# A Minibinder at the Helical Face of RelE

The surface covered by this binder lay along two helices of the target and the loop between them. It combined a patch of leucine, isoleucine and phenylalanine side chains with a neighbouring row of glutamates. The target was the addiction module toxin RelE from Chitinophagaceae, and the binder was an 86-residue minibinder.

Target sequence: MSYEIVLQSEAIWDLQEAFDWYENRKKGLGFEFIEELESGYLKISEHPLRYPPINTQFRRIRINRFPYLVVYEVEGNSVIINSVRHVKRKPKY

Starting binder sequence: MEELIRQVRESFEEIAGKDVDISQVYLYAKNVVERAKRQGYSPEQVQQALDQVVREFSGTEDPIVKLNLKNYAGAMDSLIEKYRNQ

Modelled complex:
Amino acid sequence: MSYEIVLQSEAIWDLQEAFDWYENRKKGLGFEFIEELESGYLKISEHPLRYPPINTQFRRIRINRFPYLVVYEVEGNSVIINSVRHVKRKPKY
Amino acid sequence: MEELIRQVRESFEEIAGKDVDISQVYLYAKNVVERAKRQGYSPEQVQQALDQVVREFSGTEDPIVKLNLKNYAGAMDSLIEKYRNQ
């Protein structure tokens, strides 16, 4: 059984910002970033508790090839994506 | 060709007026291109179908549909180019 992926508003913005940044650097690179993000989503939708917690509420997974982290929590049958952030960015959680 | 246009239109219509993120838009575009590929359509035929669907929605005044169309067309363009180079 896989969990539903749901993005919070902040994560939607984070994702669009990252996508636009990469796409502006090279046509198609933003979509390569999305491909790797989708791979990460698949992993956490199938095994949401496999990845290290950062506190009692949140967990994170690193995106392949790109220096980005997905911060998420599990709620019922859903994985709630709280942020998609560059590894060098200061945490806001 | 009429069937491919219908498939692309239906794919975009699933998200057109919805509050979706770019990864969801990409997923819909990817699924329709992979389906078209399995059905034997060429990259040029998929491009023609995309062009027709873009034309059908180009007059929209809805800012959500405008954004989603832009993102969908960009995703489709990227996927068609990858298909062309295989």

The binder met this surface mainly through its second and fourth helices. From the second, Ile22 lay against the target's Leu15, Phe19, Phe31 and Ile34, Tyr26 rested alongside, and Lys30 formed salt bridges with the target's Glu35 and Glu38. From the fourth, Ala75 and Ser78 touched the target's Phe31. Asp21, in a binder loop, reached the target's Leu7, Ile12 and Leu15.

Every structure and binding outcome described here was predicted, and none was measured. A script chose the mutations, applying each set to the best design so far. All mutations refer to the binder.

## The two helices around the target's Phe31

Ile64Leu, in the fourth helix, left the prediction essentially unchanged and was not kept. Neither isoleucine nor leucine made lasting contact with the target, so this exchange of similar hydrophobic side chains had little apparent bearing on the interface.

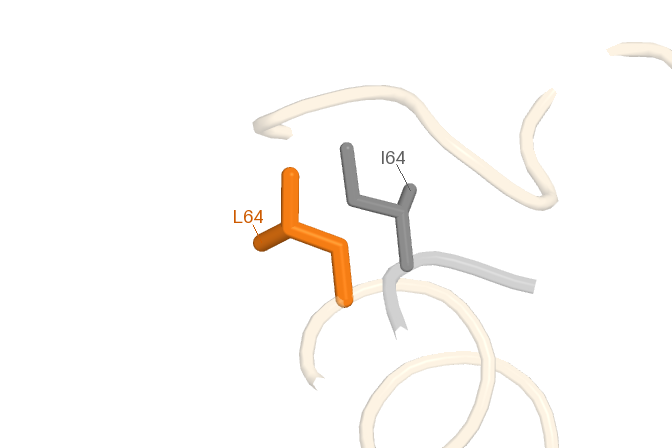
Ile64Leu is shown with the old side chain gray and the new one orange; target residues, blue in the close-ups, are here too distant to be drawn. In every panel, a dashed line is a polar contact in that particular model; only those that persist from model to model count as bonds in the text.

Tyr26Leu, in the second helix, came out far behind the starting design in the prediction. Tyrosine had covered the target's Phe31, Ile34 and Glu35 and hydrogen-bonded to Glu35. With leucine, the binder could not be placed reliably on the target. Leucine is hydrophobic but has neither a broad ring nor a hydroxyl, which suggested that hydrophobicity alone was insufficient here.

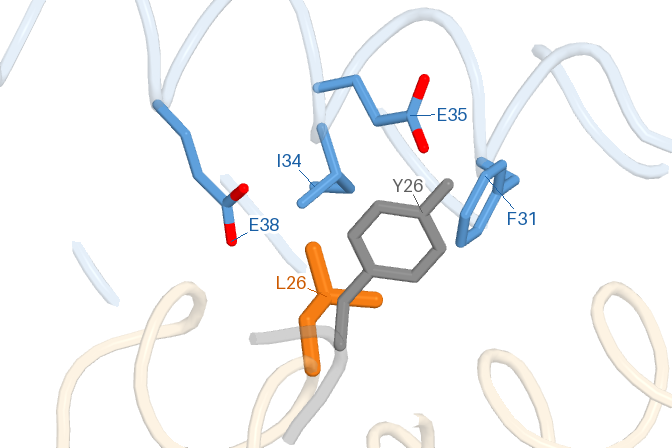
Tyr26Leu is shown beside the target's Phe31, Ile34, Glu35 and Glu38.

With Ser78Phe, in the fourth helix, the binder was predicted to bind more tightly. Serine had reached only the target's Phe31, whereas phenylalanine spread across Gly28, Phe31, Glu32 and Glu35. The ring probably helped by burying more surface, including the nonpolar stems of the glutamates. Elsewhere, the binder's Asp21 left the target's Leu7, and Lys30 lost its salt bridges. This became the best design so far, and Phe78 was carried forward.

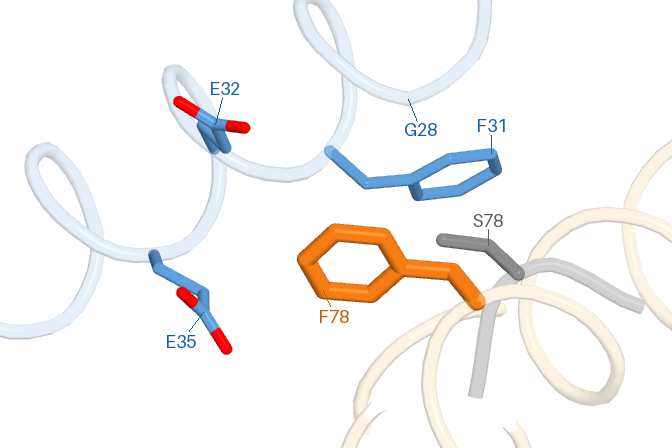
Ser78Phe is shown with the target's Gly28, Phe31, Glu32 and Glu35.

Lys82His, a turn farther along that helix, weakened predicted binding relative to the Phe78 design. In that design the lysine formed a salt bridge with the target's Glu35. Histidine, shorter and mostly uncharged at neutral pH, found no steady partner. The binder's Lys30 regained its bridge to the target's Glu38, and Ile22 met the target's Gln16, but both Asp21 and Ile22 withdrew from the target's Leu15. The missing charge pair at position 82 was the simplest explanation.

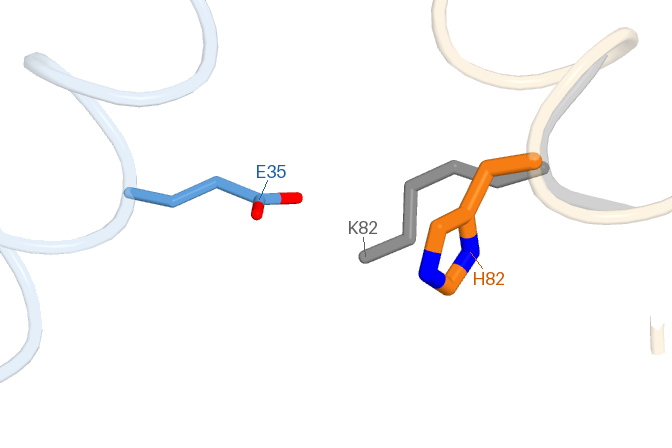
Lys82His is shown near the target's Glu35.

The pair Ile22Glu/Ala75Tyr fell far behind the best design so far in the prediction. Both original residues had touched the target's Phe31, with Ile22 also covering Leu15, Phe19 and Ile34, and the mutant yielded no dependable model of the complex. A carboxylate is costly to bury among hydrophobic groups, and tyrosine needs much more room than alanine. Either mutation could have been responsible.

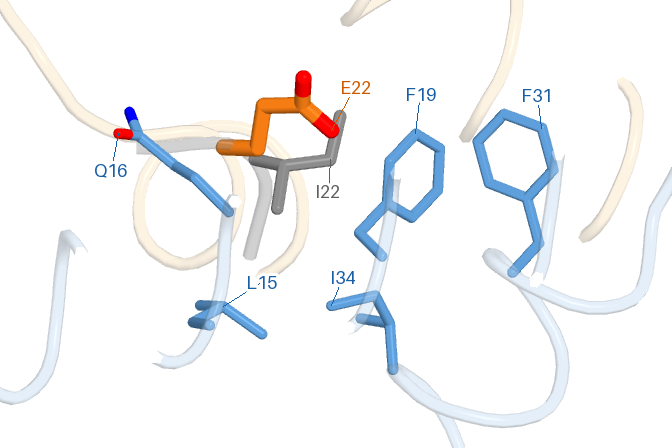
Ile22Glu is shown among the target's Leu15, Gln16, Phe19, Phe31 and Ile34.

Ala75Leu, made alone, was predicted to bind far more weakly. The alanine methyl group had rested against the target's Phe31, and with leucine the binder's position became uncertain. A plausible reading was that the fourth helix approached the target too closely here to admit a longer side chain.

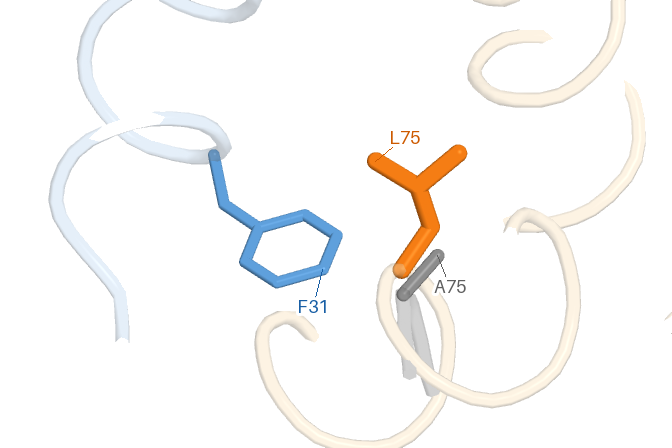
Ala75Leu is shown facing the target's Phe31.

Ala75Val also put the design far behind in the prediction. Once more, alanine's contact with the target's Phe31 gave way to a complex that could not be modelled with confidence. Valine is smaller than leucine, but it branches next to the backbone and is less comfortable in a helix. Every replacement tried here was larger than alanine, consistent with a tight space.

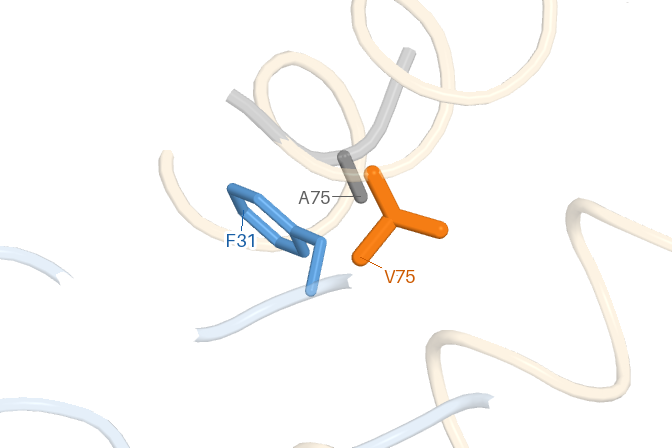
Ala75Val is shown facing the target's Phe31.

## The second helix and the surface toward the target's Tyr41

Ser23His/Lys82Tyr came out behind the Phe78 design in the prediction. Ser23, in the second helix, had only grazed the target's Leu15, Ile34 and Glu38. Histidine lay against Leu15 and Tyr41 and hydrogen-bonded to Glu38. Meanwhile, Tyr82 gave up the salt bridge to the target's Glu35, and the binder's Phe78 lost touch with that glutamate, although Lys30 now paired with it. Losses around position 82 may have masked a benefit at position 23, but this design could not separate them.

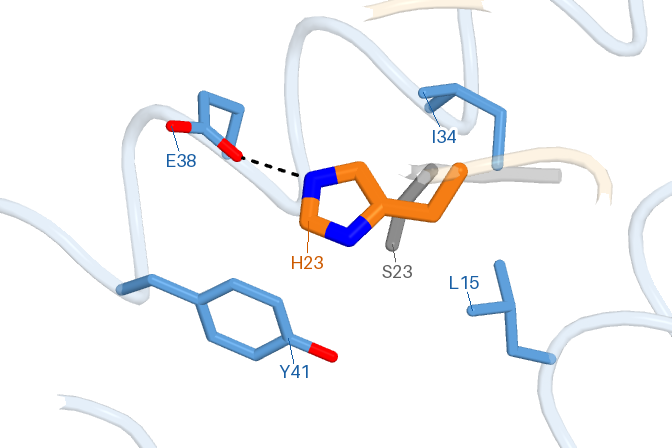
Ser23His is shown with the target's Leu15, Ile34, Glu38 and Tyr41.

Ser23Phe came out ahead in the prediction. Where serine had scarcely reached the target, phenylalanine settled against Leu15, Ile34, Glu38 and Tyr41, apparently filling an underused, largely nonpolar space. The binder's Asp21 and Ile22 released the target's Leu15, and Tyr26 lost its hydrogen bond to the target's Glu35. In exchange, Ile22 gained the target's Gln16 and Lys30 paired with the target's Glu38. The best design so far now carried Phe23 and Phe78.

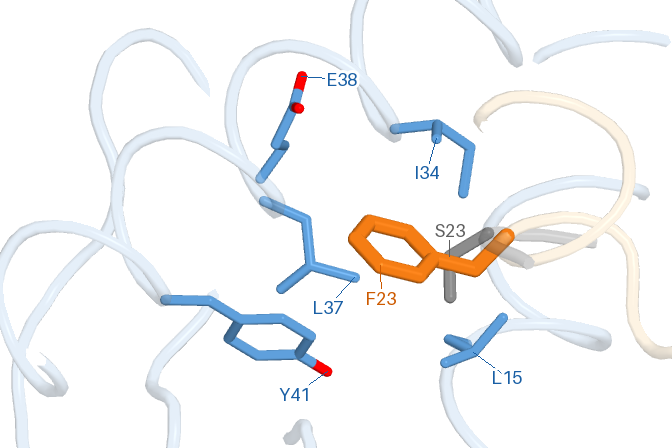
Ser23Phe is shown with the target's Leu15, Ile34, Leu37, Glu38 and Tyr41.

On that background, Ile22Ala/Phe78Lys was predicted to bind much more weakly. Ala22 kept a backbone hydrogen bond to the target's Gln16 and touched Phe19 and Ile34, but lacked isoleucine's packing against Gln16 and Phe31. Lys78 formed a salt bridge with the target's Glu32 while losing Phe31 and Glu35. Both mutations thus withdrew cover from Phe31, a likely cost that the new charge pair did not repay. Their separate shares remained unknown.

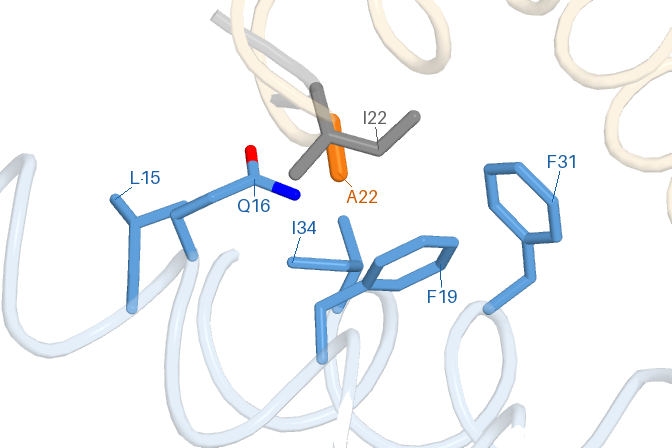
Ile22Ala is shown among the target's Leu15, Gln16, Phe19, Phe31 and Ile34.

## The target's loop, Phe31 and their surroundings

Predicted binding weakened with Asn71Ile/Asp77Glu, both in the fourth helix. Position 71 only brushed the target's Phe31 before and after. Asp77 had formed a salt bridge with Lys27 in the target's loop, which glutamate hardly touched despite carrying the same charge. The binder's Ile22 also lost contact with the target's Phe31. The longer acid may have spoiled the geometry of the bridge, though neither mutation was tested alone.

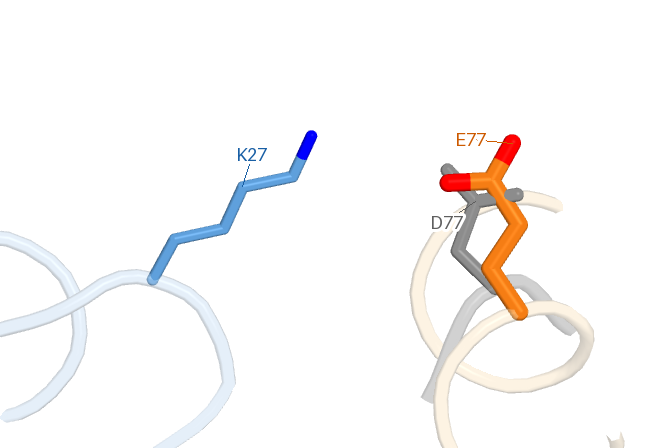
Asp77Glu is shown near the target's Lys27.

Tyr26Trp came out about level with the best design so far in the prediction, and tyrosine stayed. By this stage Tyr26 lay against the target's Ile34 and Glu35. Tryptophan preserved those contacts, added Phe31 and hydrogen-bonded to Glu38. Another large aromatic ring therefore seemed acceptable, although its extra contacts brought no clear advantage.

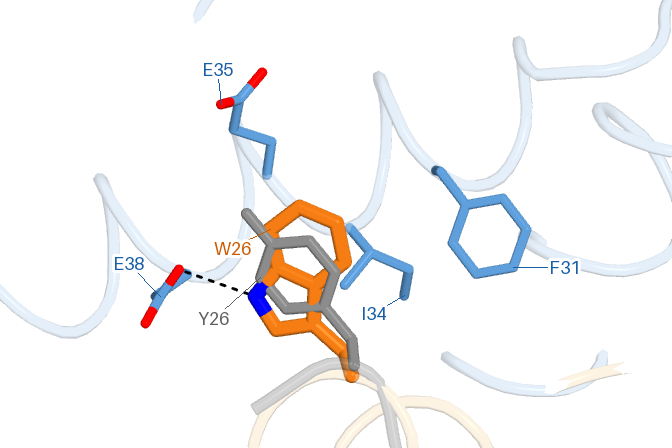
Tyr26Trp is shown beside the target's Phe31, Ile34, Glu35 and Glu38.

Gly74Val, in the fourth helix, dropped far behind in the prediction. Glycine had made only glancing contact with the target's Phe31, whereas valine pressed against it, and the binder's Tyr26 gained contacts with the target's Phe31 and Glu38. These gains did not explain the result. As at neighbouring position 75, added bulk may have disturbed the close seating of the helix.

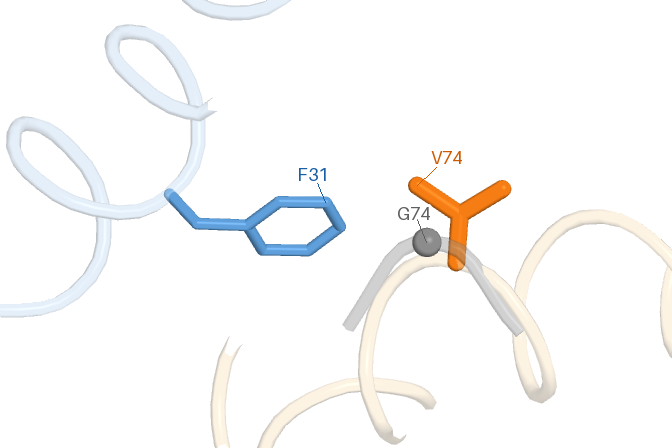
Gly74Val is shown facing the target's Phe31.

Val8Ile, in the first helix, made no appreciable difference to predicted binding and was not retained. Neither side chain engaged the target steadily. A hydrogen bond appeared between the binder's Tyr26 and the target's Glu38, without evident benefit.

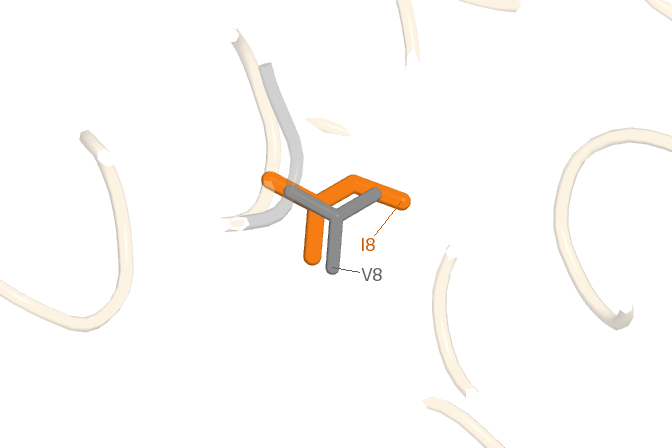
Val8Ile is shown with no target residue near enough to be drawn.

## The hydrophobic patch and its acidic border

With Ile22Leu, the binder was predicted to bind more weakly. Isoleucine had fitted against the target's Gln16, Phe19 and Phe31 and made a backbone hydrogen bond to Gln16. Leucine retained only Phe19, while the binder's Tyr26 gained contact with the target's Glu38. Because leucine and isoleucine are isomers, the result pointed to shape: isoleucine's branching apparently matched this patch better.

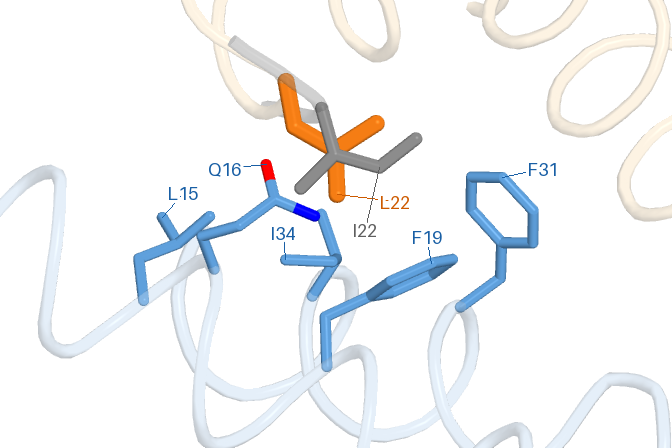
Ile22Leu is shown among the target's Leu15, Gln16, Phe19, Phe31 and Ile34.

Lys82Tyr, this time alone, came out behind in the prediction. Lysine had lain along the target's Glu35 and paired with its charge. Tyrosine merely skimmed that residue, and the binder's Phe78 lost contact with it too. Together with the histidine result, this suggested that position 82 needed a long, positively charged side chain.

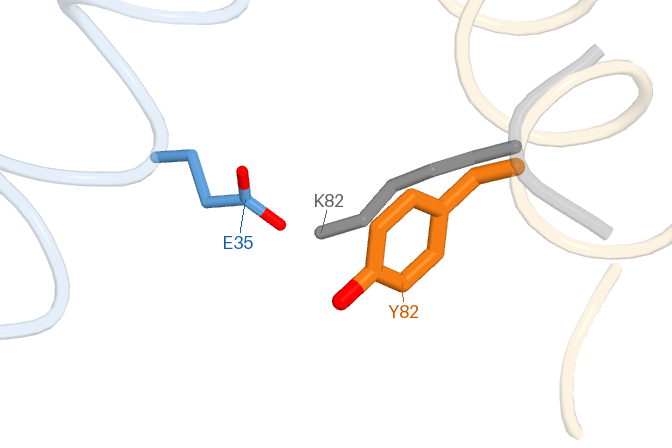
Lys82Tyr is shown near the target's Glu35.

Tyr26Lys greatly weakened predicted binding. Lysine formed salt bridges with the target's Glu35 and Glu38 but lost tyrosine's contact with Ile34, and the binder's Lys30 lost its own bridge to Glu38. Exposed charge pairs compete with water and often return less than buried nonpolar surface does. With leucine also far behind and tryptophan level, an aromatic ring seemed to be what this position required.

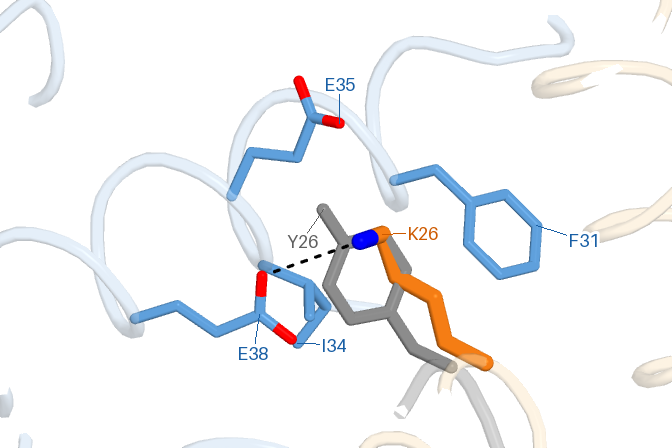
Tyr26Lys is shown beside the target's Phe31, Ile34, Glu35 and Glu38.

Phe78Leu trailed the best design so far in the prediction. Leucine still met the target's Phe31 and Glu32 but no longer reached Gly28 or Glu35, and new contacts between the binder's Tyr26 and the target's Glu38 did not compensate. The flat phenylalanine ring probably covered this stretch more fully than a smaller, branched side chain could.

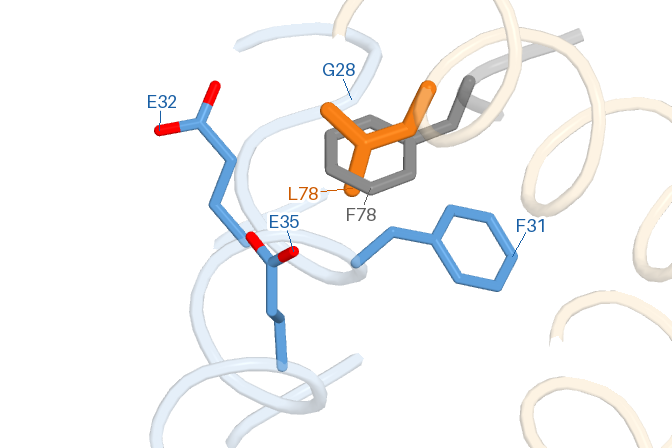
Phe78Leu is shown with the target's Gly28, Phe31, Glu32 and Glu35.

## The binder loop beside the target's Ile12

Asp21Asn/Leu67Lys was predicted to bind more tightly, and both mutations were kept. Loop residue 21 touched the target's Ile12 as either aspartate or asparagine, while residue 67, in the fourth helix, had no persistent target contact in either form. The contacts therefore did not account for the gain. Removing a negative charge and adding a positive one might have suited the acidic target surface, but neither mutation could be credited separately.

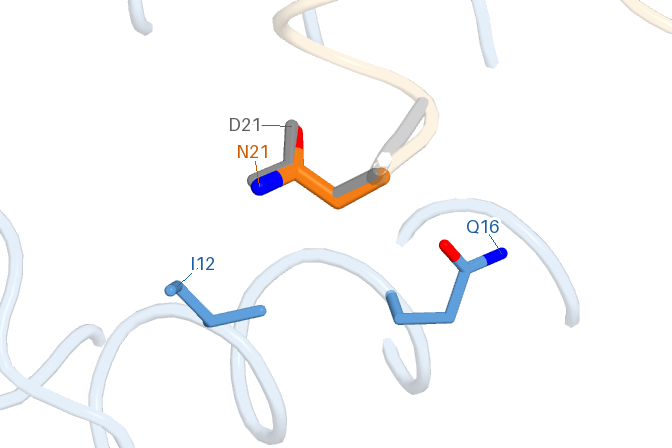
Asp21Asn is shown with the target's Ile12 and Gln16.

## The interface as a whole

The best design overall carried Asp21Asn/Ser23Phe/Leu67Lys/Ser78Phe. It came out far ahead of the starting design in the prediction, and its interface was modelled with confidence.

Final binder sequence: MEELIRQVRESFEEIAGKDVNIFQVYLYAKNVVERAKRQGYSPEQVQQALDQVVREFSGTEDPIVKKNLKNYAGAMDFLIEKYRNQ

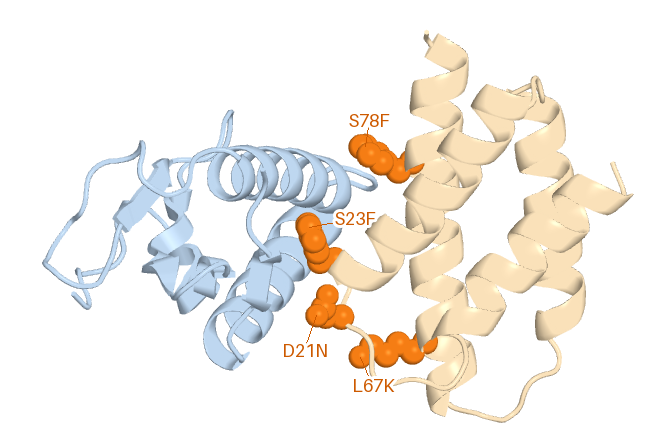
The final complex is shown with the target pale blue, the binder pale orange and the side chains that differ from the start as orange spheres.

The predictions favored a binder that covered the target's hydrophobic patch with closely fitting side chains. Isoleucine suited position 22, against the target's Gln16, Phe19, Phe31 and Ile34. Phenylalanine suited position 23, by the target's Leu15 and Tyr41, and position 78, over the target's Phe31, Glu32 and Glu35. Position 26 called for a large aromatic ring, either tyrosine or tryptophan. Along the acidic border, the predictions favored Lys82 paired with the target's Glu35, and the final model also paired Lys30 with the target's Glu38. Asn21 and Lys67 were favored together, for uncertain reasons.

The changes to avoid, by the same predictions, were enlarging Gly74 or Ala75 opposite the target's Phe31, reshaping Ile22, removing the charge at position 82, and trading an interfacial aromatic ring for leucine or for a new salt bridge.